# Interface substitutions in an antibody Fv modelled against an IclR-type helix-turn-helix protein

The target was an HTH iclR-type domain-containing protein from Myxococcaceae, and the sequence used may represent a single domain of it.

Target sequence: MLELVEQYRPLIIEALTKATPQGLTVKELCAALGAGEQVLRRCLAALVLAGIIREAARYTPGARGAVPRAYSLTDANREGEP

Starting Fv: VH: QVQLQESGPGLVKPSETLSLTCTVSGFSVGDYPNHWVRQAPGKGLEWLGVIFPTGRTVYNTPFTSRLTISVDTSKNQFSLKLSSVTAADTAVYYCARTPFTYFDHWGQGTLVTVSS VL: EIVLTQSPDFQSVTPKEKVTITCRASQSVDNDLHWYQQKPDQSPKLLIKHASTLDSGIPSRFSGSGSGTDFTLTINSLEAEDAATYYCQQDFSPRKTFGQGTKLEIK

Backbone model:
């Protein structure tokens, strides 16, 4: 349960650091980590609740279809809680 | 076409270091997680470890003190070093990748024998 | 560590029979369980991904089911070419594990 989140935590943080500031979608994270979507979504939700990462729409000008949700590291502590 | 190919010495003496290289083509070695898996003669598959695009490694627990996986992006290769080998390390060694879960491509495998 | 235990270890089977192989995980792996076929002197070949999805080009006589801890690979009408060793594998954890394998032989 929480043990699994701790195993994925450093992998997720390092991948998101590399993708700063645009972040990564769940599918992009799955590809980078070779991880299943269901378990990764649970780990991501836990990290969002902990204030370590945030989820937001990632708009591409002129794009059609559903707007993807991307994850990124929160800014310095002062701006967005850790 | 995506390909992985193992190379290295087929015979290694006990107590020495087993060293293998996987050369990949059809993708950049730095873009996907890349793995080593081995299979002792007549036995099952044993996952050894992975190197991620970030350079981080994760190893199977029995191997954490003896195993090093590394990458050379300029040569499109990743490597395995297993120290202090014994006869128990005799196996066919495979390299494989997981670009989106499950192992989608495997090398052909190379037999490494640990013998005096 | 997530341990995968397959059953049976070995089975001698008659062509055209239905064959069932099980894989039990020591903890839930959701549907992050995959099946591979390995023929002698060959690399493993992906059969079924995410418990139940056939990989491209795999014959429809193969099917997979299950989620959580209990998984099944079924061959509905065994053919001689299906003689091989079958492995389950989980990627729920960053540390991957395989089942010990199930060897099928043709009578």
């Amino acid at each position: 349960m929480l043990e699994l989140v701790e195993q994925y935590r450093p992998l997720i943080i390092e991948a998101l650091t590399k993708a700063t500031p645009q972040g990564l979608t769940v599918k992009e994270l799955c590809a980078a980590l070779g991880a299943g979507e269901q378990v990764l979504r649970r780990c991501l939700a836990a990290l969002v609740l902990a204030g370590i990462i945030r989820e937001a729409a990632r708009y591409t000008p002129g794009a059609r279809g559903a707007v993807p949700r991307a994850y990124s590291l929160t800014d310095a502590n002062r701006e967005g809680e850790p | 076409q995506v390909q992985l190919q193992e190379s290295g010495p087929g015979l290694v003496k006990p107590s020495e270091t087993l060293s293998l290289t996987c050369t990949v083509s059809g993708f950049s070695v730095g873009d996907y997680p890349n793995h080593w898996v081995r299979q002792a003669p007549g036995k099952g598959l044993e996952w050894l470890g992975v190197i991620f695009p970030t350079g981080r490694t994760v190893y199977n627990t029995p191997f954490t003190s003896r195993l090093t996986i590394s990458v050379d992006t300029s040569k499109n290769q990743f490597s395995l070093k297993l120290s202090s080998v014994t006869a128990a390390d005799t196996a066919v060694y495979y390299c494989a990748r997981t670009p989106f879960t499950y192992f989608d491509h495997w090398g052909q495998g190379t037999l490494v024998t640990v013998s005096s | 560590e997530i341990v995968l235990t397959q059953s049976p270890d070995f089975q001698s089977v008659t062509p055209k029979e239905k064959v069932t192989i099980t894989c039990r995980a020591s903890q839930s792996v959701d549907n992050d369980l995959h099946w591979y076929q390995q023929k002698p002197d060959q690399s493993p070949k992906l059969l079924i991904k995410h418990a139940s999805t056939l990989d491209s080009g795999i014959p429809s006589r193969f099917s997979g089911s299950g989620s959580g801890t209990d998984f099944t690979l079924t061959i509905n009408s065994l053919e001689a070419e299906d003689a091989a060793t079958y492995y389950c594998q989980q990627d729920f954890s960053p540390r991957k594990t395989f089942g010990q394998g199930t060897k099928l032989e043709i009578k």

The site comprised a helical stretch of the target from Leu4 to Lys18, a helix ending at Leu33, the loop from Gly34 to Gly36, and the following helix bearing Gln38, Val39 and Arg42. Binder residues are labelled VH or VL, and residues without a chain label belong to the target. Numbering is sequential along each chain and follows no antibody scheme.

A script chose the substitutions, and each design was built on and compared with the best so far, termed the incumbent. All structures and binding effects described here were predicted by computation, and none was measured experimentally.

Design 1. With VL phenylalanine 92 changed to tryptophan, the Fv was predicted to bind more loosely. In the starting design, this CDR-L3 phenylalanine lay against Leu4 and Val39, and its backbone formed a hydrogen bond to Tyr8. The variant could not be placed reliably on the target, so a poorer fit of the larger ring was only a possible explanation. The starting design remained the incumbent.

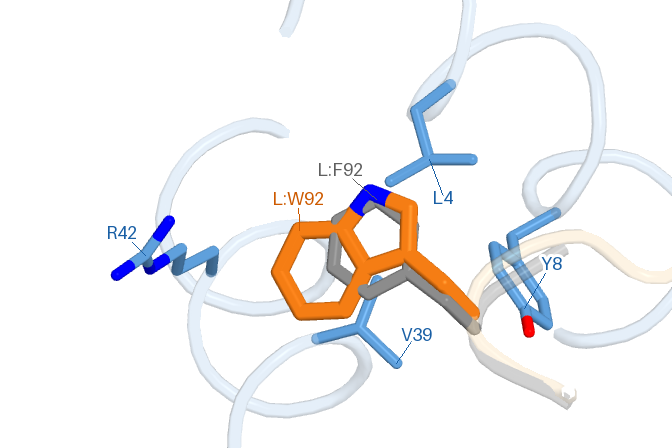
VL phenylalanine 92 to tryptophan, with the old side chain in gray, the new one in orange, and target Leu4, Tyr8, Val39 and Arg42 in blue. Dashes in these pictures mark polar contacts in a single prediction; the text counts only contacts that most of the models share.

Design 2. The computed affinity of the VH arginine 56 to glycine variant improved over the incumbent. The arginine, in CDR-H2, had rested on Pro10, Leu11 and Glu14 and formed a salt bridge with Glu14, which the glycine merely grazed. VH Val58 now packed against Leu11, while VL Asp30 lost its contact with Gln38 and VL Ser93 its hydrogen bond to Gln7. Removing the long side chain may have let the loop settle more favorably, outweighing the lost salt bridge. The substitution was carried forward.

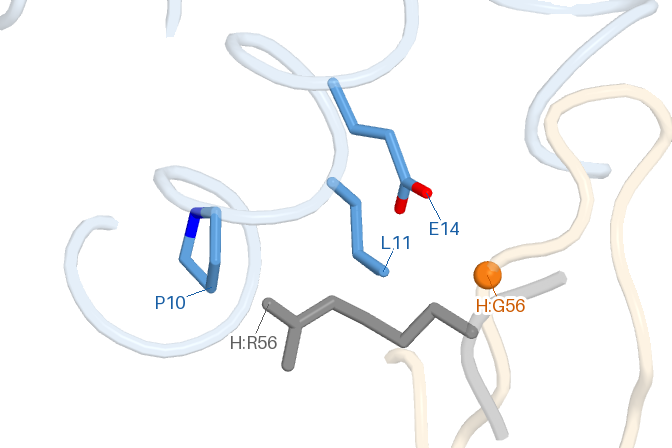
VH arginine 56 to glycine, shown with target Pro10, Leu11 and Glu14.

Design 3. Changing VL phenylalanine 92 to leucine appeared to help predicted binding. Leucine preserved both the packing against Leu4 and Val39 and the backbone hydrogen bond to Tyr8. The unchanged contacts did not explain the gain, although a smaller aliphatic side chain may have fitted this aliphatic patch more comfortably than a flat ring. This design became the incumbent.

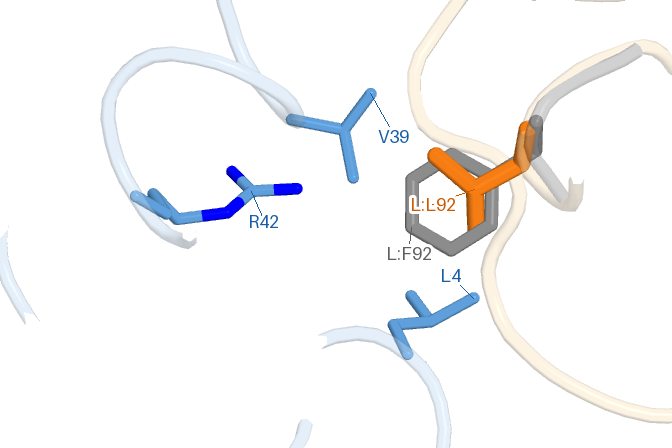
VL phenylalanine 92 to leucine, beside target Leu4, Val39 and Arg42.

Design 4. Once VL proline 94 was changed to aspartate, the Fv was expected to bind far more loosely. The proline, in CDR-L3, had sat against Gln7, Tyr8 and Leu11, whereas the variant yielded no dependable model of the complex. Aspartate would both relax the backbone and bring a charge to a largely nonpolar surface, and either could have been costly. Proline was retained.

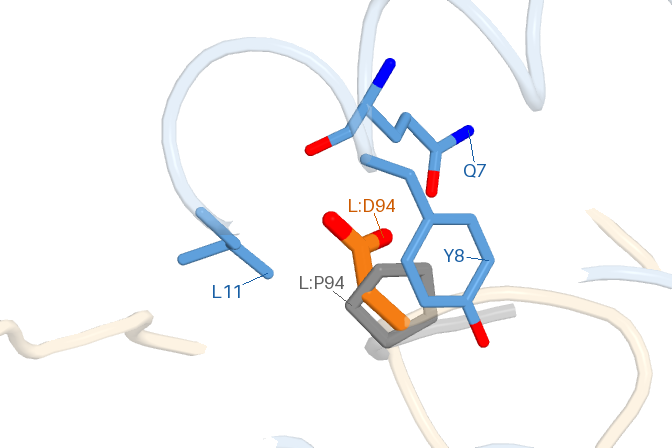
VL proline 94 to aspartate, superimposed on the incumbent's pose, with target Gln7, Tyr8 and Leu11.

Design 5. In silico, the affinity of the VL proline 94 to phenylalanine variant declined sharply relative to the incumbent. No trustworthy binding arrangement emerged to replace the proline's contacts with Gln7, Tyr8 and Leu11. Because phenylalanine is also nonpolar, the result suggested that hydrophobicity alone was insufficient and that size or backbone geometry mattered. The substitution was discarded.

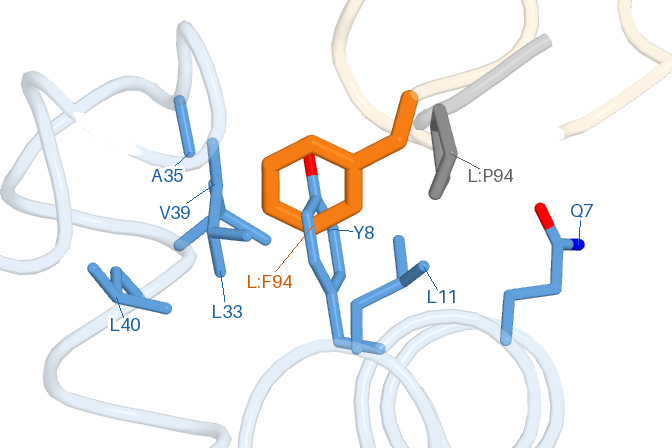
VL proline 94 to phenylalanine, overlaid on the incumbent's pose, with target residues including Gln7, Tyr8, Leu11 and Leu33.

Design 6. The VL proline 94 to threonine change seemed to hurt modelled binding severely. Threonine is close to proline in size, yet the variant's position on Gln7, Tyr8 and Leu11 could not be established. This pointed to the proline ring itself, which restricts the backbone and may have held CDR-L3 in a shape complementary to the helix. The incumbent stood.

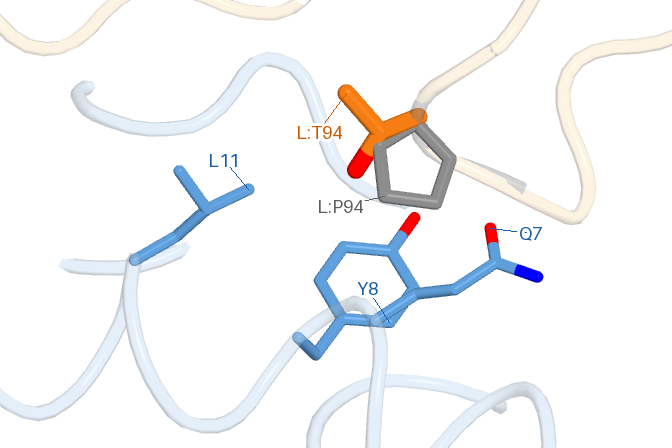
VL proline 94 to threonine, placed on the incumbent's pose, with target Gln7, Tyr8 and Leu11.

Design 7. With VL aspartate 30 changed to threonine and VL aspartate 91 to leucine, the Fv was predicted to bind less tightly. VL Asp30, in CDR-L1, had formed a salt bridge with Arg42, whereas threonine only brushed Gln38. In CDR-L3, VL Leu91 packed against Gly34, where the aspartate had made marginal contact with Tyr8 and Gly34. The lost charge pair plausibly outweighed the added packing, but the two effects were not separated. Neither substitution was kept.

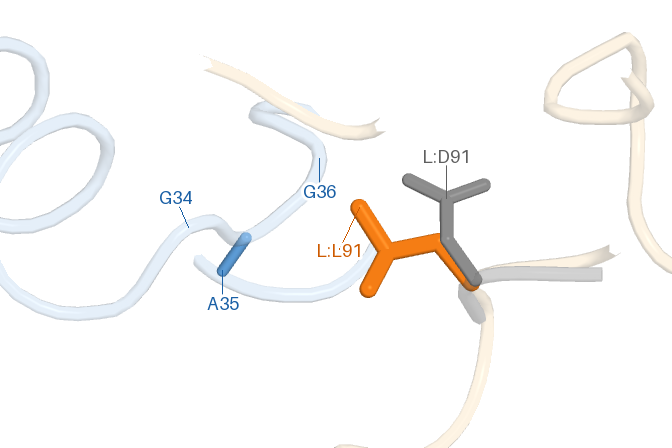
VL aspartate 91 to leucine, near target Gly34, Ala35 and Gly36.

Design 8. Combining VH threonine 101 to valine with VL leucine 92 to tryptophan lowered computed affinity far below that of the incumbent. The CDR-H3 valine met Ala35 as threonine had, and tryptophan maintained the contacts with Leu4, Val39 and Tyr8. VL Ser93 even regained its hydrogen bond to Gln7, so the contacts did not account for the decline. Tryptophan had also been unfavorable in design 1, although the valine could have contributed here. Both were discarded.

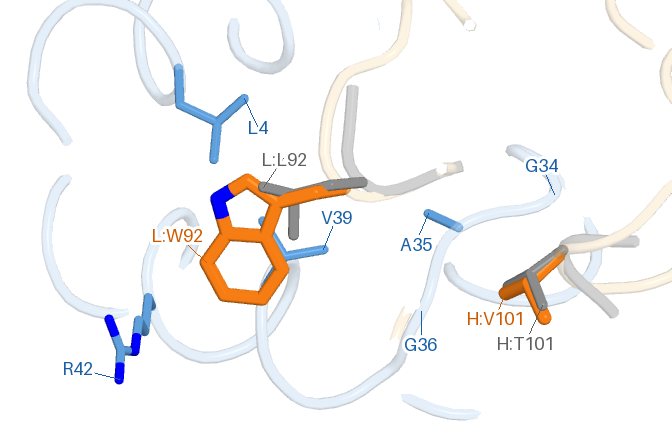
VL leucine 92 to tryptophan and VH threonine 101 to valine, with target residues including Leu4, Ala35, Val39 and Arg42.

Design 9. Changing VH proline 53 to phenylalanine together with VL proline 94 to methionine appeared to hurt predicted binding greatly. The VH proline had contacted Ala32 from CDR-H2, and the VL proline had rested on Gln7, Tyr8 and Leu11. The variant's binding mode was uncertain. Given designs 4 to 6, losing VL Pro94 could have sufficed, leaving the effect of VH Phe53 unknown. The incumbent was unchanged.

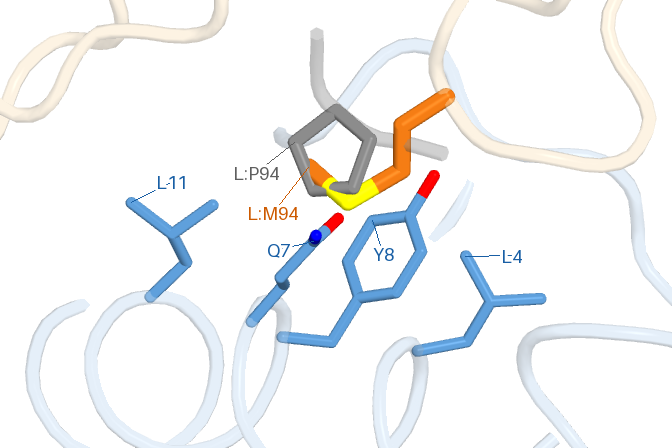
VL proline 94 to methionine, shown with target Leu4, Gln7, Tyr8 and Leu11.

Design 10. After VL serine 93 was changed to leucine, the Fv was expected to bind much more weakly. Serine had made only glancing contact with Leu4, Gln7 and Tyr8. Leucine packed against Leu4 and Gln7, but the adjacent VL Leu92 lost its contact with Val39. The added bulk may have shifted CDR-L3, gaining local packing at the expense of a neighbor's fit. Serine was retained.

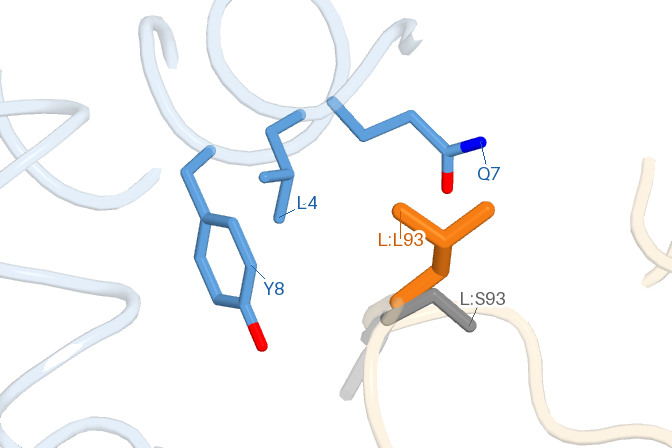
VL serine 93 to leucine, beside target Leu4, Gln7 and Tyr8.

Design 11. For the variant pairing VH threonine 54 to lysine with VL serine 93 to aspartate, modelled affinity fell steeply. The CDR-H2 threonine had lain against Glu14, Ala15 and Lys18, while the serine had lightly touched Leu4, Gln7 and Tyr8. No reliable complex was obtained. Lysine might have been repelled by Lys18 despite the nearby Glu14, or aspartate poorly accommodated near Leu4, but neither effect was isolated. Both substitutions were dropped.

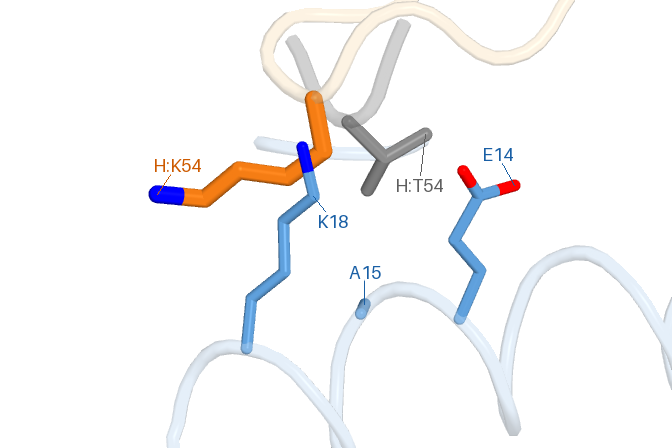
VH threonine 54 to lysine, superimposed on the incumbent's pose, with target Glu14, Ala15 and Lys18.

Design 12. The joint change of VH valine 58 to tryptophan and VH proline 99 to tryptophan seemed highly detrimental to predicted binding. The valine had packed against Leu11, and the CDR-H3 proline had just reached Ala31. The variant could not be positioned with confidence. Two large rings may have crowded the interface or distorted the loops, although their individual effects were unresolved. Neither was carried forward.

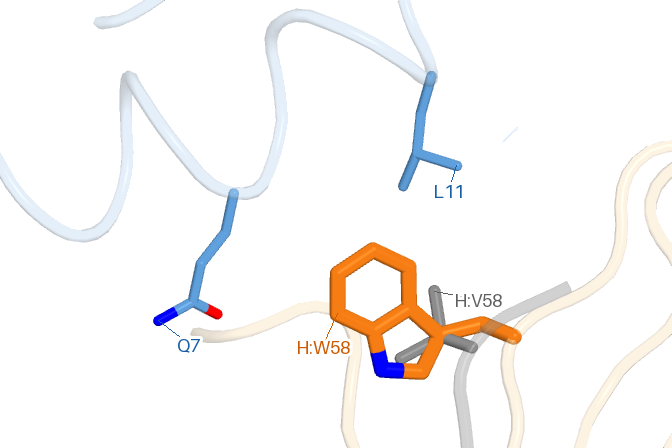
VH valine 58 to tryptophan, near target Gln7 and Leu11.

Design 13. With VL aspartate 30 changed to arginine, the Fv was predicted to bind far less tightly. The substitution removed the carboxylate that had paired with Arg42, and no credible binding geometry resulted. An attraction had probably been replaced by repulsion between like charges. Together with design 7, this supported a role for the salt bridge, and aspartate was retained.

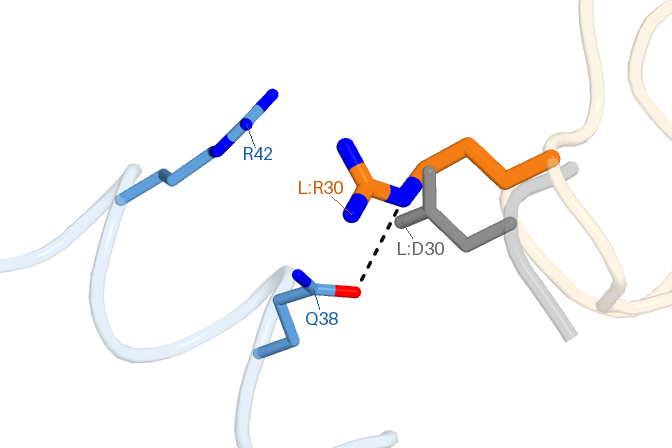
VL aspartate 30 to arginine, shown with target Gln38 and Arg42.

Design 14. In silico, the affinity of the VH phenylalanine 52 to leucine variant rose above that of the incumbent. The CDR-H2 phenylalanine had contacted Leu11 and Leu33, whereas leucine packed only against Leu33 in this model. Added contact therefore did not explain the gain. The smaller side chain may have sat with less strain against this nonpolar surface. This design became the incumbent.

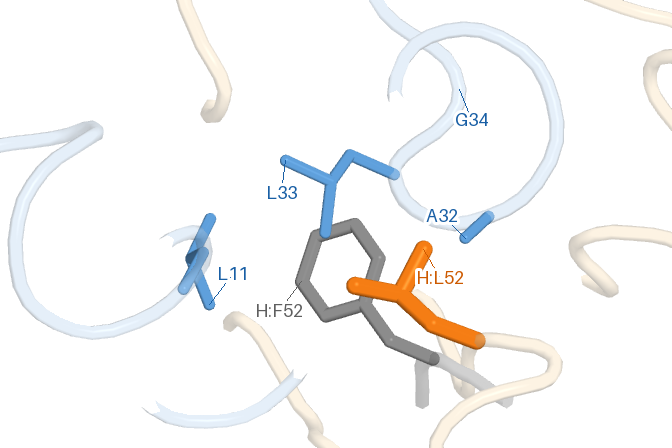
VH phenylalanine 52 to leucine, beside target Leu11, Ala32, Leu33 and Gly34.

Design 15. The VL lysine 96 to threonine change appeared to hurt computed binding. The CDR-L3 lysine had made slight contact with Gly34, and threonine had no persistent contact with the target. A long, positively charged side chain can reach exposed backbone carbonyls at the end of a helix, which the shorter threonine presumably could not. Lysine was retained.

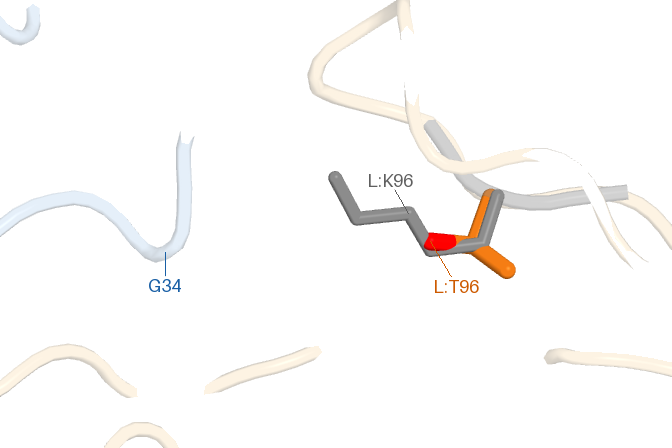
VL lysine 96 to threonine, shown with target Gly34.

Design 16. Once VH proline 53 was changed to threonine and VL aspartate 91 to serine, the Fv was predicted to bind more tightly. Threonine kept the proline's packing against Ala32 and added hydrogen bonds to that residue's backbone through its own backbone and side chain. Proline has neither an amide hydrogen nor a hydroxyl to donate. VL Ser91, like the aspartate, scarcely contacted Tyr8, while VL Ser93 recovered its hydrogen bond to Gln7. The bonds to Ala32 offered a plausible explanation, but removing the aspartate's charge may also have contributed. Both substitutions were carried forward.

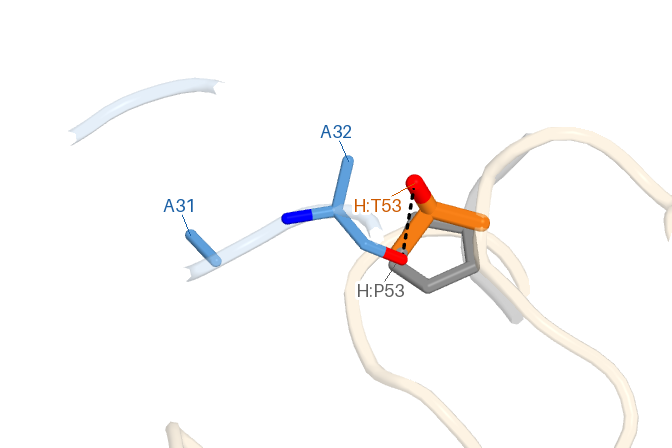
VH proline 53 to threonine, beside target Ala31 and Ala32.

Design 17. The computed affinity of the VH leucine 52 to methionine variant was about on par with the incumbent. By this stage the leucine contacted both Leu11 and Leu33, and methionine did the same. The position apparently accepted either nonaromatic hydrophobic side chain of this size. Leucine was retained.

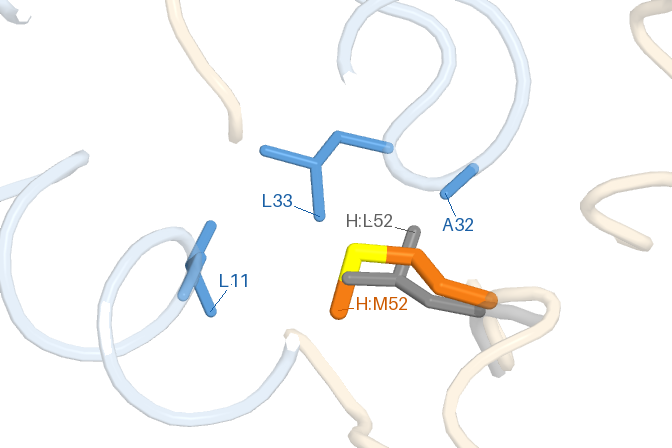
VH leucine 52 to methionine, with target Leu11, Ala32 and Leu33.

Design 18. Changing VL serine 91 to isoleucine along with VL proline 94 to leucine seemed to hurt predicted binding. Isoleucine, like serine, only grazed Tyr8. Leucine preserved the packing against Gln7, Tyr8 and Leu11 and added a backbone hydrogen bond to Gln7, but VL Asp30 lost the contact with Gln38 that it had regained in the incumbent. Loss of proline's rigidity would be consistent with the earlier designs, although the isoleucine could have shared responsibility. Neither substitution was kept.

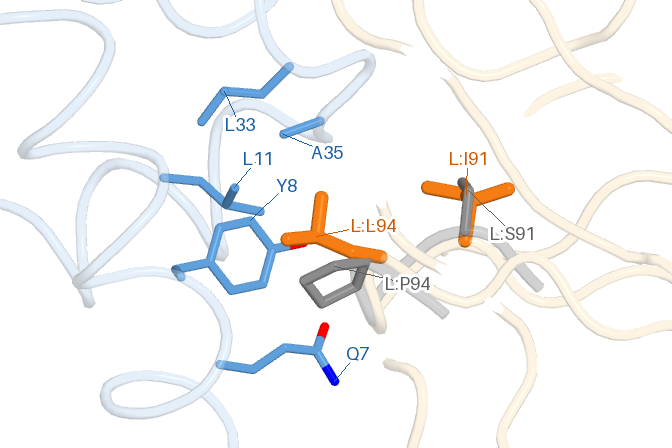
VL proline 94 to leucine and VL serine 91 to isoleucine, with target Gln7, Tyr8, Leu11, Leu33 and Ala35.

Design 16 was the best of the series, ranking far above the starting Fv with a confidently predicted interface. It differed from the start in carrying VH Leu52, VH Thr53, VH Gly56, VL Ser91 and VL Leu92.

Final Fv: VH: QVQLQESGPGLVKPSETLSLTCTVSGFSVGDYPNHWVRQAPGKGLEWLGVILTTGGTVYNTPFTSRLTISVDTSKNQFSLKLSSVTAADTAVYYCARTPFTYFDHWGQGTLVTVSS VL: EIVLTQSPDFQSVTPKEKVTITCRASQSVDNDLHWYQQKPDQSPKLLIKHASTLDSGIPSRFSGSGSGTDFTLTINSLEAEDAATYYCQQSLSPRKTFGQGTKLEIK

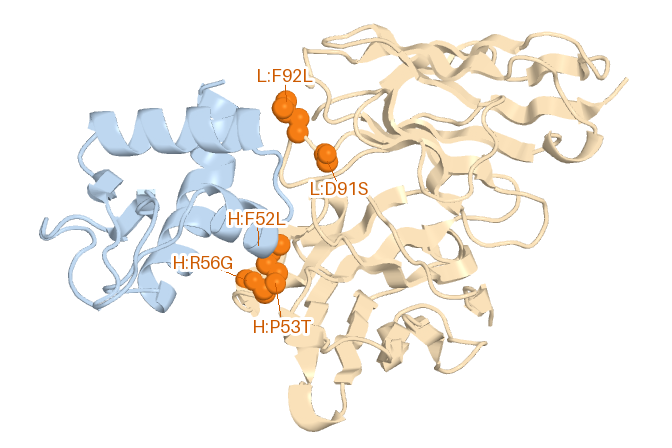
The whole final complex, with the target in pale blue, the Fv in pale orange and side chains differing from the start as orange spheres.

Overall, the predictions favored compact nonpolar side chains against the target's hydrophobic surface: VL Pro94 on Gln7, Tyr8 and Leu11, VL Leu92 on Leu4 and Val39, and leucine or methionine at VH 52 on Leu11 and Leu33. Glycine was preferred to arginine at VH 56, with VH Val58 then meeting Leu11. VH Thr54 against Glu14, Ala15 and Lys18, VH Phe100 against Cys30 and VH Thr101 against Ala35 completed the packing, although none was varied alone.

Among polar contacts, the predictions favored an acidic residue at VL 30 opposite Arg42, a small serine at VL 93 beside Gln7, and lysine at VL 96, which hydrogen-bonded to the Gly34 backbone in the final model. VH Thr53, bonded to the Ala32 backbone, was favored in combination with VL Ser91. The predictions argued against replacing VL Pro94, reversing the charge at VL 30, shortening VL Lys96, adding bulk at VL 93, and using aromatic rings at VL 92 or VH 52 in place of leucine.